Binding the strand face of a PqqD family protein

The site on this PqqD family protein posed a problem of mixed chemistry. Its strands and loops presented aliphatic and aromatic side chains among charged residues and exposed backbone, so a helical binder had to cover nonpolar surface while satisfying the polar groups around it. Structures and binding effects here were model predictions, and experiments might show otherwise.

Target sequence: MTKLSRSSKIVVSKDVVSCDLGGETAMLDMKEGIYYGLNEMGTIIWEYIQEPITLQEIVDKILVEYEVDEETCFRDLVELVEEMSKNGLVKIS

Starting 94-residue minibinder: QKSIDELYKMLEEARKNGDKVKIYKTLGMIAAVKIARGEMDEEEFEEIIDELIAAYENGTPKEKKAAKEALEMIEIVMEYKELEELEEEEEENN

Backbone model:
Amino acid sequence: MTKLSRSSKIVVSKDVVSCDLGGETAMLDMKEGIYYGLNEMGTIIWEYIQEPITLQEIVDKILVEYEVDEETCFRDLVELVEEMSKNGLVKIS
Amino acid sequence: QKSIDELYKMLEEARKNGDKVKIYKTLGMIAAVKIARGEMDEEEFEEIIDELIAAYENGTPKEKKAAKEALEMIEIVMEYKELEELEEEEEENN
């Protein structure tokens, strides 16, 4: 089990394609044939991870646009990234 | 995780509303999902491709862009599945 830290790097999996369907992101895991949808916040984060980026860098980008507690932001981000990783949508290093 | 029935429902709604950009993007995703699952019917595939090509040739700028992106996504999935078969063959030979 990989434990996520602020220095962990996240990038989208090469096994995934996506498109914008009416302001939400539709994603396909090409290997498993599984279709997913992302809400508005998930879509924003998805765009950040198209190239390798650390969790702290993502948090920093979110704090520029949103007035949220930094620790709450990180905790919520970790939860989302863990879910995406469990489903094979992202790579973590 | 969402079911492909939701994509067909989205397509039906887009056709009812005349939202051609959404029609083309949804058609692309339907084909992509079914190709990835090995479930794409040849006749349905030809109908989807014909509609997307017609849109690419005759649509408004936004419709052409949506159709082009849908066709490119379909191509990506097809190439992915072909490469996946080659990688499986290499693993078997090792």

Initially, the binder's N-terminus lay along target Ile34 to Gly37, helix 2 reached from target Asp20 to Gly33, and helix 4 gathered around target Met30. Each trial mutated the reference, meaning the best binder so far.

The first trial combined L27A+V33R in helix 2. Leu27 had no steady target contact, while Val33 rested on target Leu28. The pair was predicted to diminish binding. Arg33 still met Leu28, but binder Arg37 lost its hydrogen bond to the target Gly33 backbone. A long, charged side chain may have suited this nonpolar spot poorly, though L27A could have contributed.

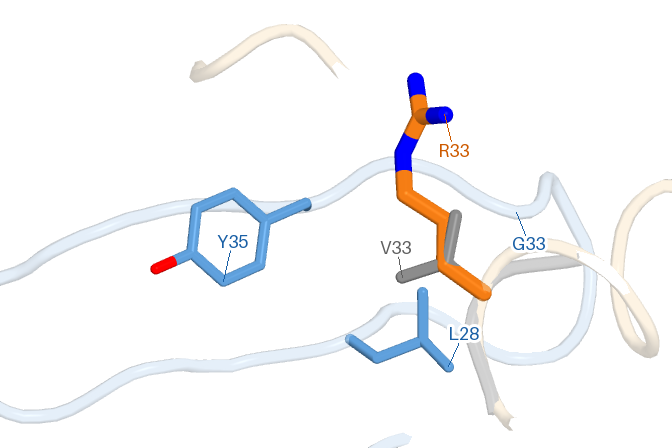
V33R beside target Leu28, Gly33 and Tyr35, with the old side chain gray, the new one orange and target residues blue. Only one of the repeated predictions is pictured each time, with dashes for its possible hydrogen bonds; the text goes by what most predictions agree on, which may be fewer bonds.

M29L+R37Q altered helix 2 where Met29 touched target Ala26 and Arg37 bonded to the target Gly33 backbone. Predicted binding was essentially unchanged, and the reference stayed. Leu29 also reached target Cys19 and Tyr35, and Gln37 kept the bond, suggesting that both preserved the necessary chemistry.

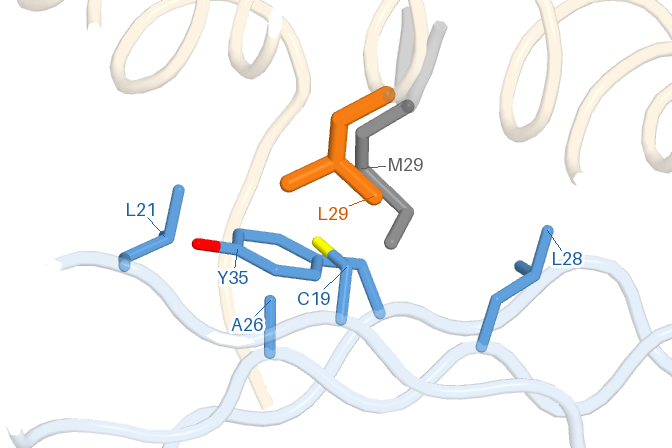
M29L among target Cys19, Ala26 and Tyr35.

M10K+R37Q paired the same glutamine with a replacement for Met10, which lay against target Leu21 from helix 1. The modelled interface improved, and this became the reference. Lys10 formed a salt bridge with target Glu24, while Gln37 retained the backbone bond. The charge pairing was a plausible cause, although neither mutation was tested alone.

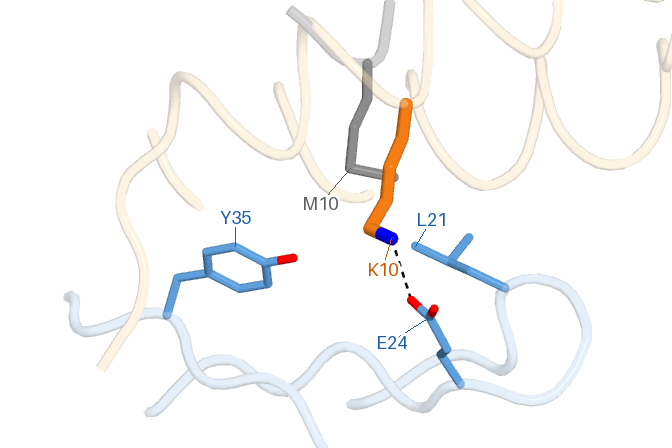
M10K near target Leu21 and Glu24.

Q1S shortened the terminal residue, which had leaned on target Ile34 and Tyr36. The variant was expected to be a stronger binder and was carried forward. Ser1 touched only Tyr36, so added contact could not explain the gain; a small side chain perhaps fitted more easily.

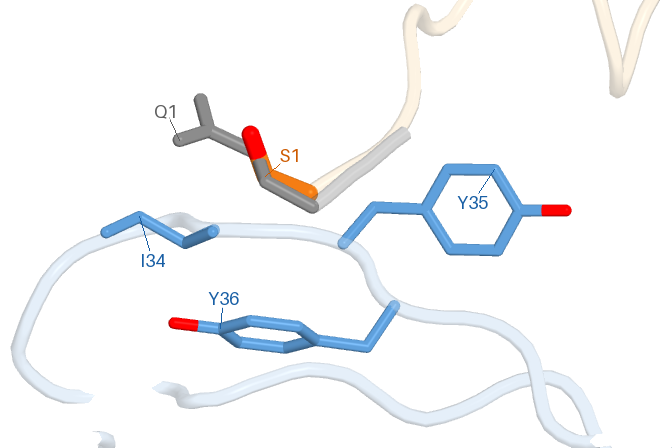
Q1S beside target Ile34 and Tyr36.

M29W+I76Y introduced aromatic rings at Met29, now against target Ser18, Cys19 and Ala26, and at Ile76, against target Met30 from helix 4. The calculation disfavored the pair. Trp29 spread widely across the strands and Tyr76 added target Val17, but binder Lys25 lost its bond to the target Asp20 backbone and binder Met73 left Val17. The bulk may have displaced neighboring contacts.

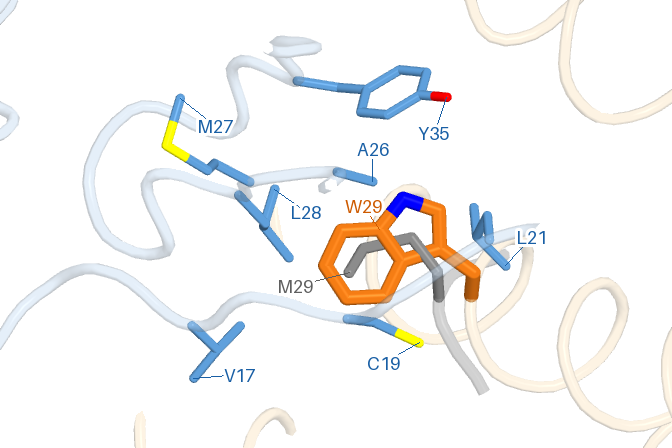
M29W over target Val17, Cys19, Ala26 and Leu28.

S1W replaced the serine resting on target Tyr36. It was predicted to diminish binding sharply. Trp1 kept that contact and reached target Glu83, yet the terminus apparently accommodated a large ring poorly.

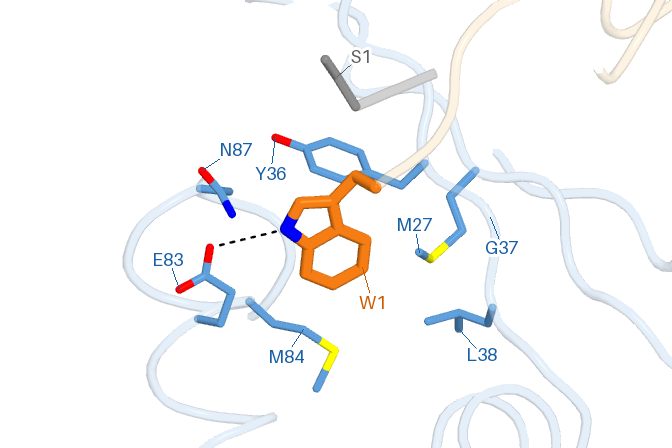
S1W near target Tyr36 and Glu83.

In V33S, a hydroxyl-bearing residue replaced the valine nestled against target Leu28 and Tyr35. The modelled interface deteriorated. Ser33 hydrogen-bonded to the target Gly33 backbone but gave up both packing contacts, probably a poor exchange on a nonpolar patch.

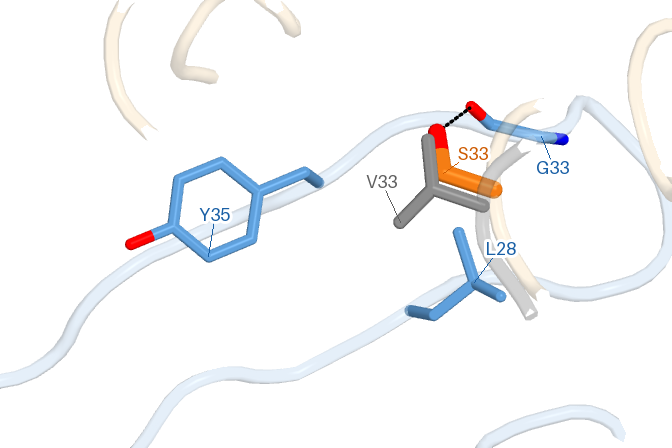
V33S with target Leu28, Gly33 and Tyr35.

K25N changed the helix 2 lysine that bonded to the target Asp20 backbone. The calculation showed no clear preference, so Lys25 remained. Asn25 made the same bond, implying that hydrogen bonding mattered more here than positive charge.

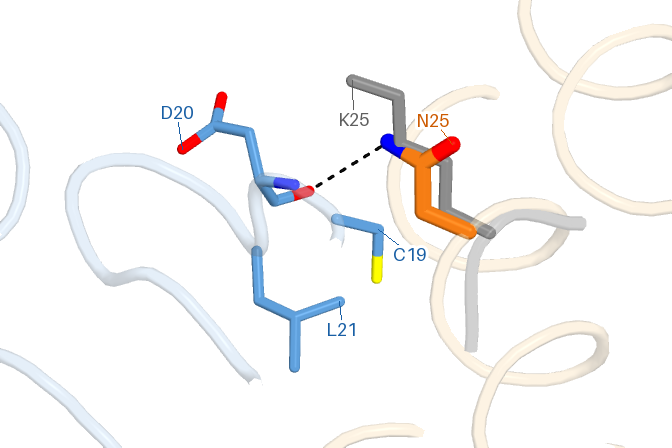
K25N beside target Asp20 and Leu21.

S1K+L7Y enlarged Ser1, on target Tyr36, and helix 1 residue Leu7, on target Tyr35. A much weaker binder was expected. Lys1 shifted to target Ile34 and Tyr7 added target Leu21 and Ala26, while binder Met29 lost target Ser18 and Cys19. Either enlargement could have disturbed the fit.

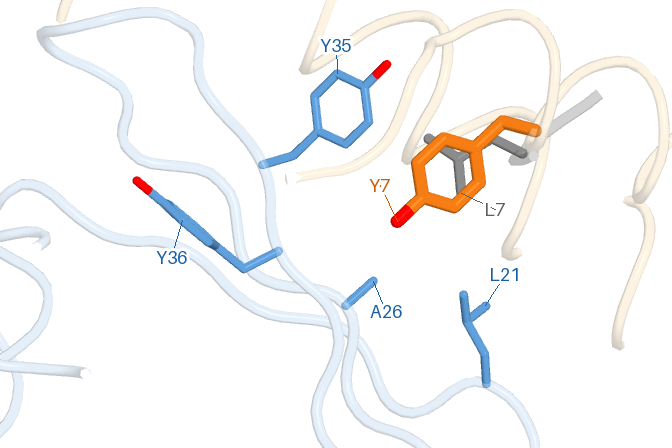
L7Y among target Leu21, Ala26 and Tyr35.

I76L+V77A reshaped helix 4, where both residues contacted target Met30 and Val77 also met target Leu28. The combination was expected to hurt. Leu76 added target Val17, but Ala77 only grazed Met30, and binder Lys81 lost its bond to that residue's backbone. Thinner coverage of the methionine was a likely cost.

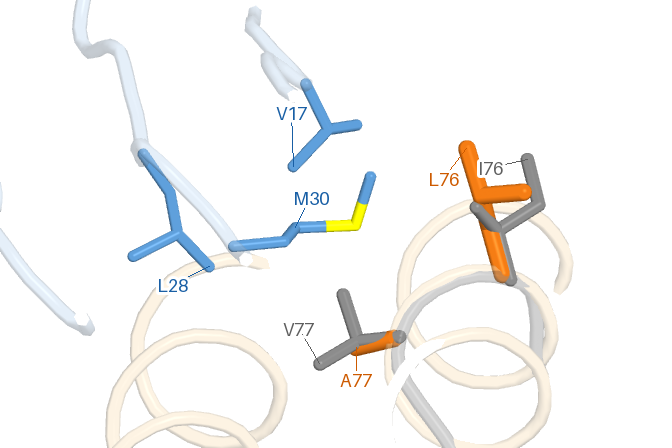
I76L+V77A facing target Val17, Leu28 and Met30.

K2S+K25E removed two lysines. Lys2 lay on target Tyr35 and Gly37, pairing backbone to backbone with Tyr35, and Lys25 bonded to the target Asp20 backbone. This variant was disfavored by the calculation. Ser2 made no lasting contact, Glu25 bonded to the target Gly22 backbone instead, and the salt bridge from binder Lys10 disappeared. A loosened terminus or extra negative charge near the target's acidic residues could have been responsible.

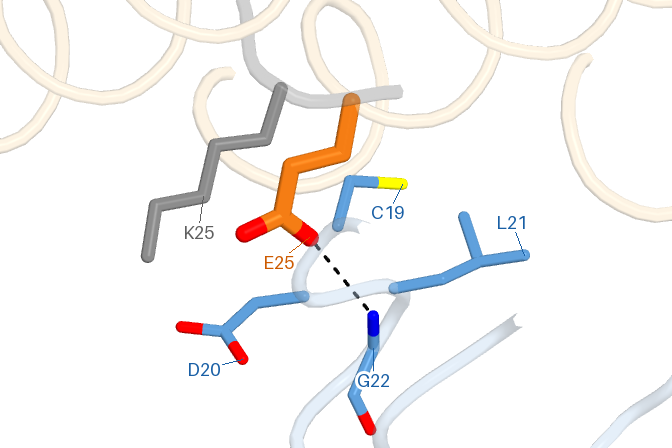
K25E near target Asp20, Leu21 and Gly22.

L7F+A36V added bulk at Leu7, against target Tyr35, and at Ala36 in helix 2, against target Leu28. The modelled interface deteriorated markedly. Phe7 gained target Leu21 and Ala26, and Val36 gained target Met30, but binder Ser1 left target Tyr36 and binder Met29 left target Ser18. As with Tyr7, the ring may have repositioned the binder, though its effect was not isolated.

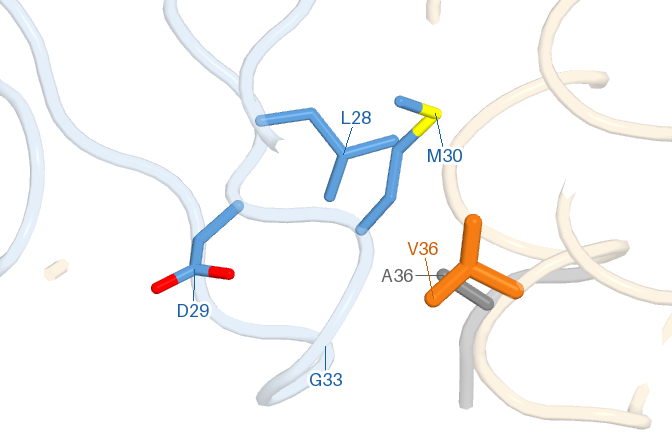
A36V beside target Leu28 and Met30.

E6D+T26I changed two marginal residues: Glu6 in helix 1 brushed target Tyr35, and Thr26 in helix 2 scarcely reached target Leu21. Together they were predicted to boost binding, and both entered the reference. Asp6 packed against Tyr35 and hydrogen-bonded to it, Ile26 settled on Leu21, and binder Lys22 gained a bond to the Leu21 backbone. Each substitution seemed to match its partner's chemistry better, but their shares could not be separated.

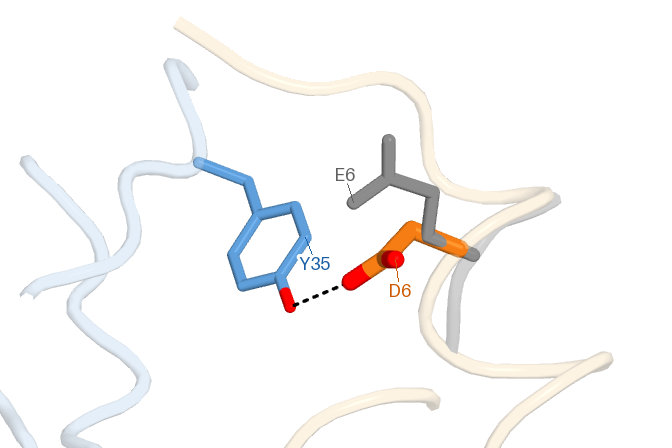
E6D next to target Tyr35.

M29K+Q37T replaced Met29, over target Ser18, Cys19 and Ala26, and Gln37, bonded to the target Gly33 backbone. The pair was expected to hurt severely. The model could not place this binder reliably, leaving its contacts unknown. Burying a lysine charge or shortening the hydrogen-bonding side chain might each have been costly.

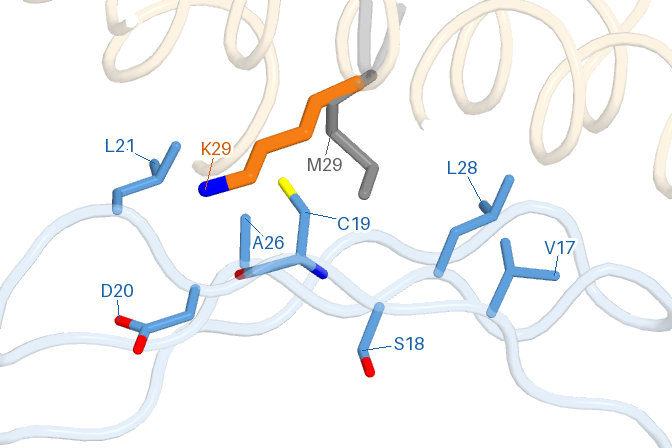
M29K near target Ser18, Cys19 and Ala26, with the variant laid onto the earlier design's pose.

K2I put a branched side chain where Lys2 ran along target Tyr35 and Gly37. The result was expected to be a weaker binder. Ile2 preserved the backbone pairing with Tyr35 but lost Gly37, suggesting that lysine's reach, or perhaps its charge, was useful.

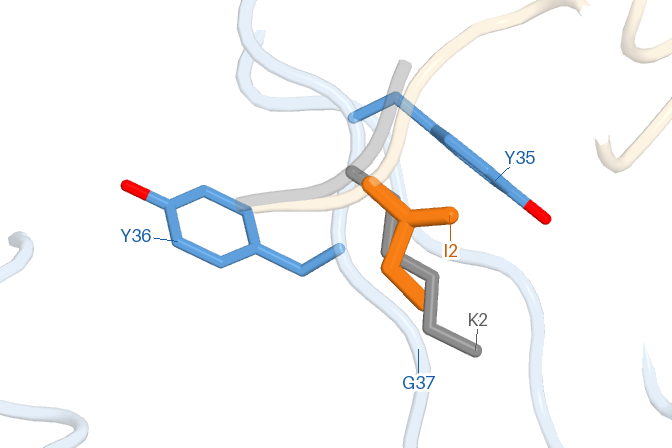
K2I along target Tyr35, Tyr36 and Gly37.

S1Q+Q37R restored the starting residues in place of Ser1, on target Tyr36, and Gln37, on target Gly33. The reversal was predicted to diminish binding. Arg37 kept the backbone bond, whereas Gln1 touched target Ile34 instead of Tyr36. This agreed with the earlier preference for serine, without excluding a cost from arginine.

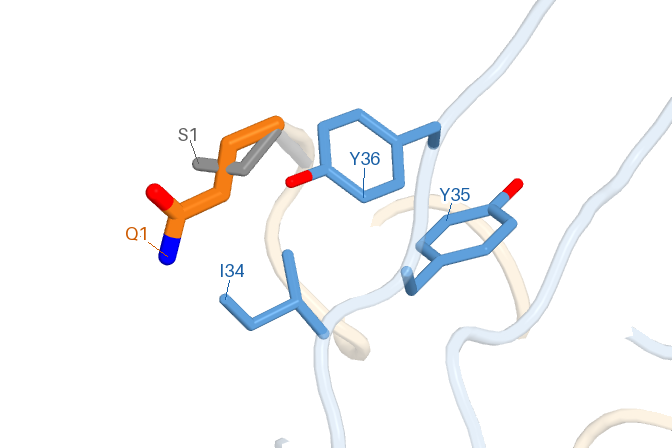
S1Q beside target Ile34 and Tyr36.

S1Y+Y80W changed Ser1, on target Tyr36, and Tyr80 in helix 4, which hydrogen-bonded to target Asp15 and contacted target Met30 and Lys31. The calculation strongly disfavored it. Tyr1 added target Ile34, while Trp80 lost the hydrogen bond and the Lys31 contact. Both terminal bulk and the missing hydroxyl were plausible causes.

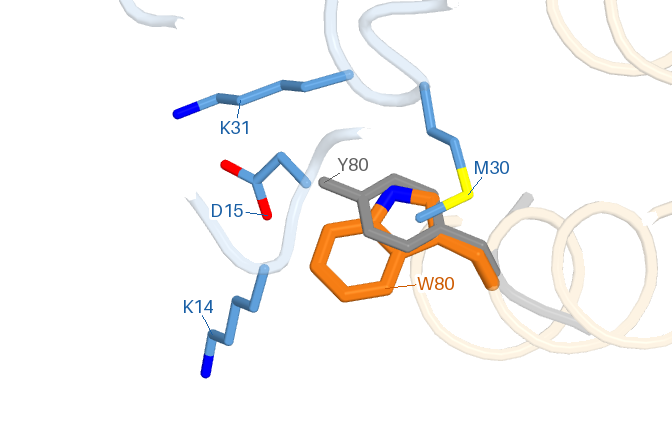
Y80W among target Asp15, Met30 and Lys31.

S3W+V33Y placed rings at Ser3, which skimmed target Tyr35, and Val33, seated on target Leu28 and Tyr35. Predicted binding fell steeply. Trp3 lay against Tyr35, but binder Lys2 lost its backbone pairing there, and Tyr33 made only glancing contact with target Leu28 and Gly33. The rings probably did not fit the existing arrangement.

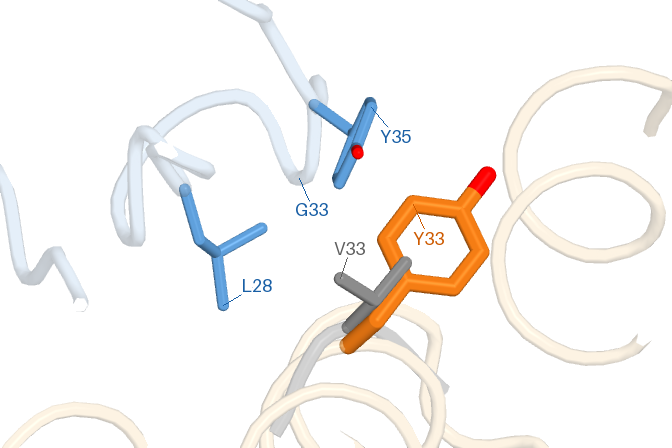
V33Y near target Leu28, Gly33 and Tyr35.

The best design overall carried Q1S+E6D+M10K+T26I+R37Q. It was expected to be a far stronger binder than the start, and its interface was modelled with confidence.

Final sequence: SKSIDDLYKKLEEARKNGDKVKIYKILGMIAAVKIAQGEMDEEEFEEIIDELIAAYENGTPKEKKAAKEALEMIEIVMEYKELEELEEEEEENN

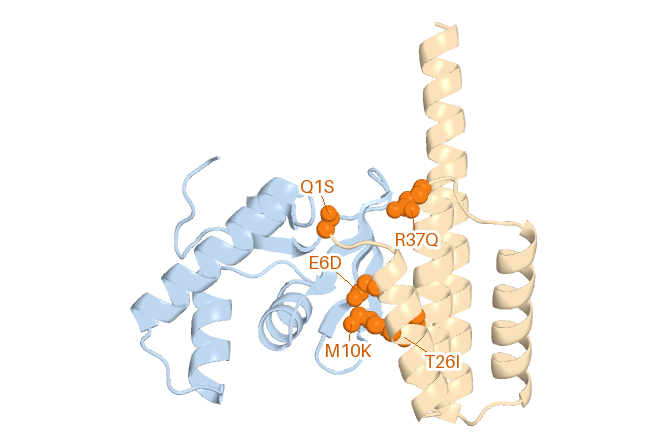
The final complex, with the target pale blue, the binder pale orange and side chains differing from the start as orange spheres.

The predictions favored moderately sized nonpolar binder residues over the target's strands: Leu7 on Tyr35, Ile26 on Leu21, Met29 or leucine over Ala26, and Val33 and Ala36 on Leu28, with Met73 on Val17 and Ile76 and Val77 covering Met30. At the binder's terminus, they favored a small Ser1 and a long Lys2 paired with the target Tyr35 backbone.

Around this core, the favored design gave polar groups specific partners. Binder Asp6 met target Tyr35, Lys10 met target Glu24, and Tyr80 met target Asp15, while binder residues 22, 25, 37 and 81 bonded to the target backbone. Many of these preferences rested on paired mutations and were therefore tentative. On the predicted evidence, the changes to avoid were bulk at position 1, new aromatic rings within the interface, and polar or charged residues at positions 29 and 33. Additional contacts alone did not reliably improve predicted binding.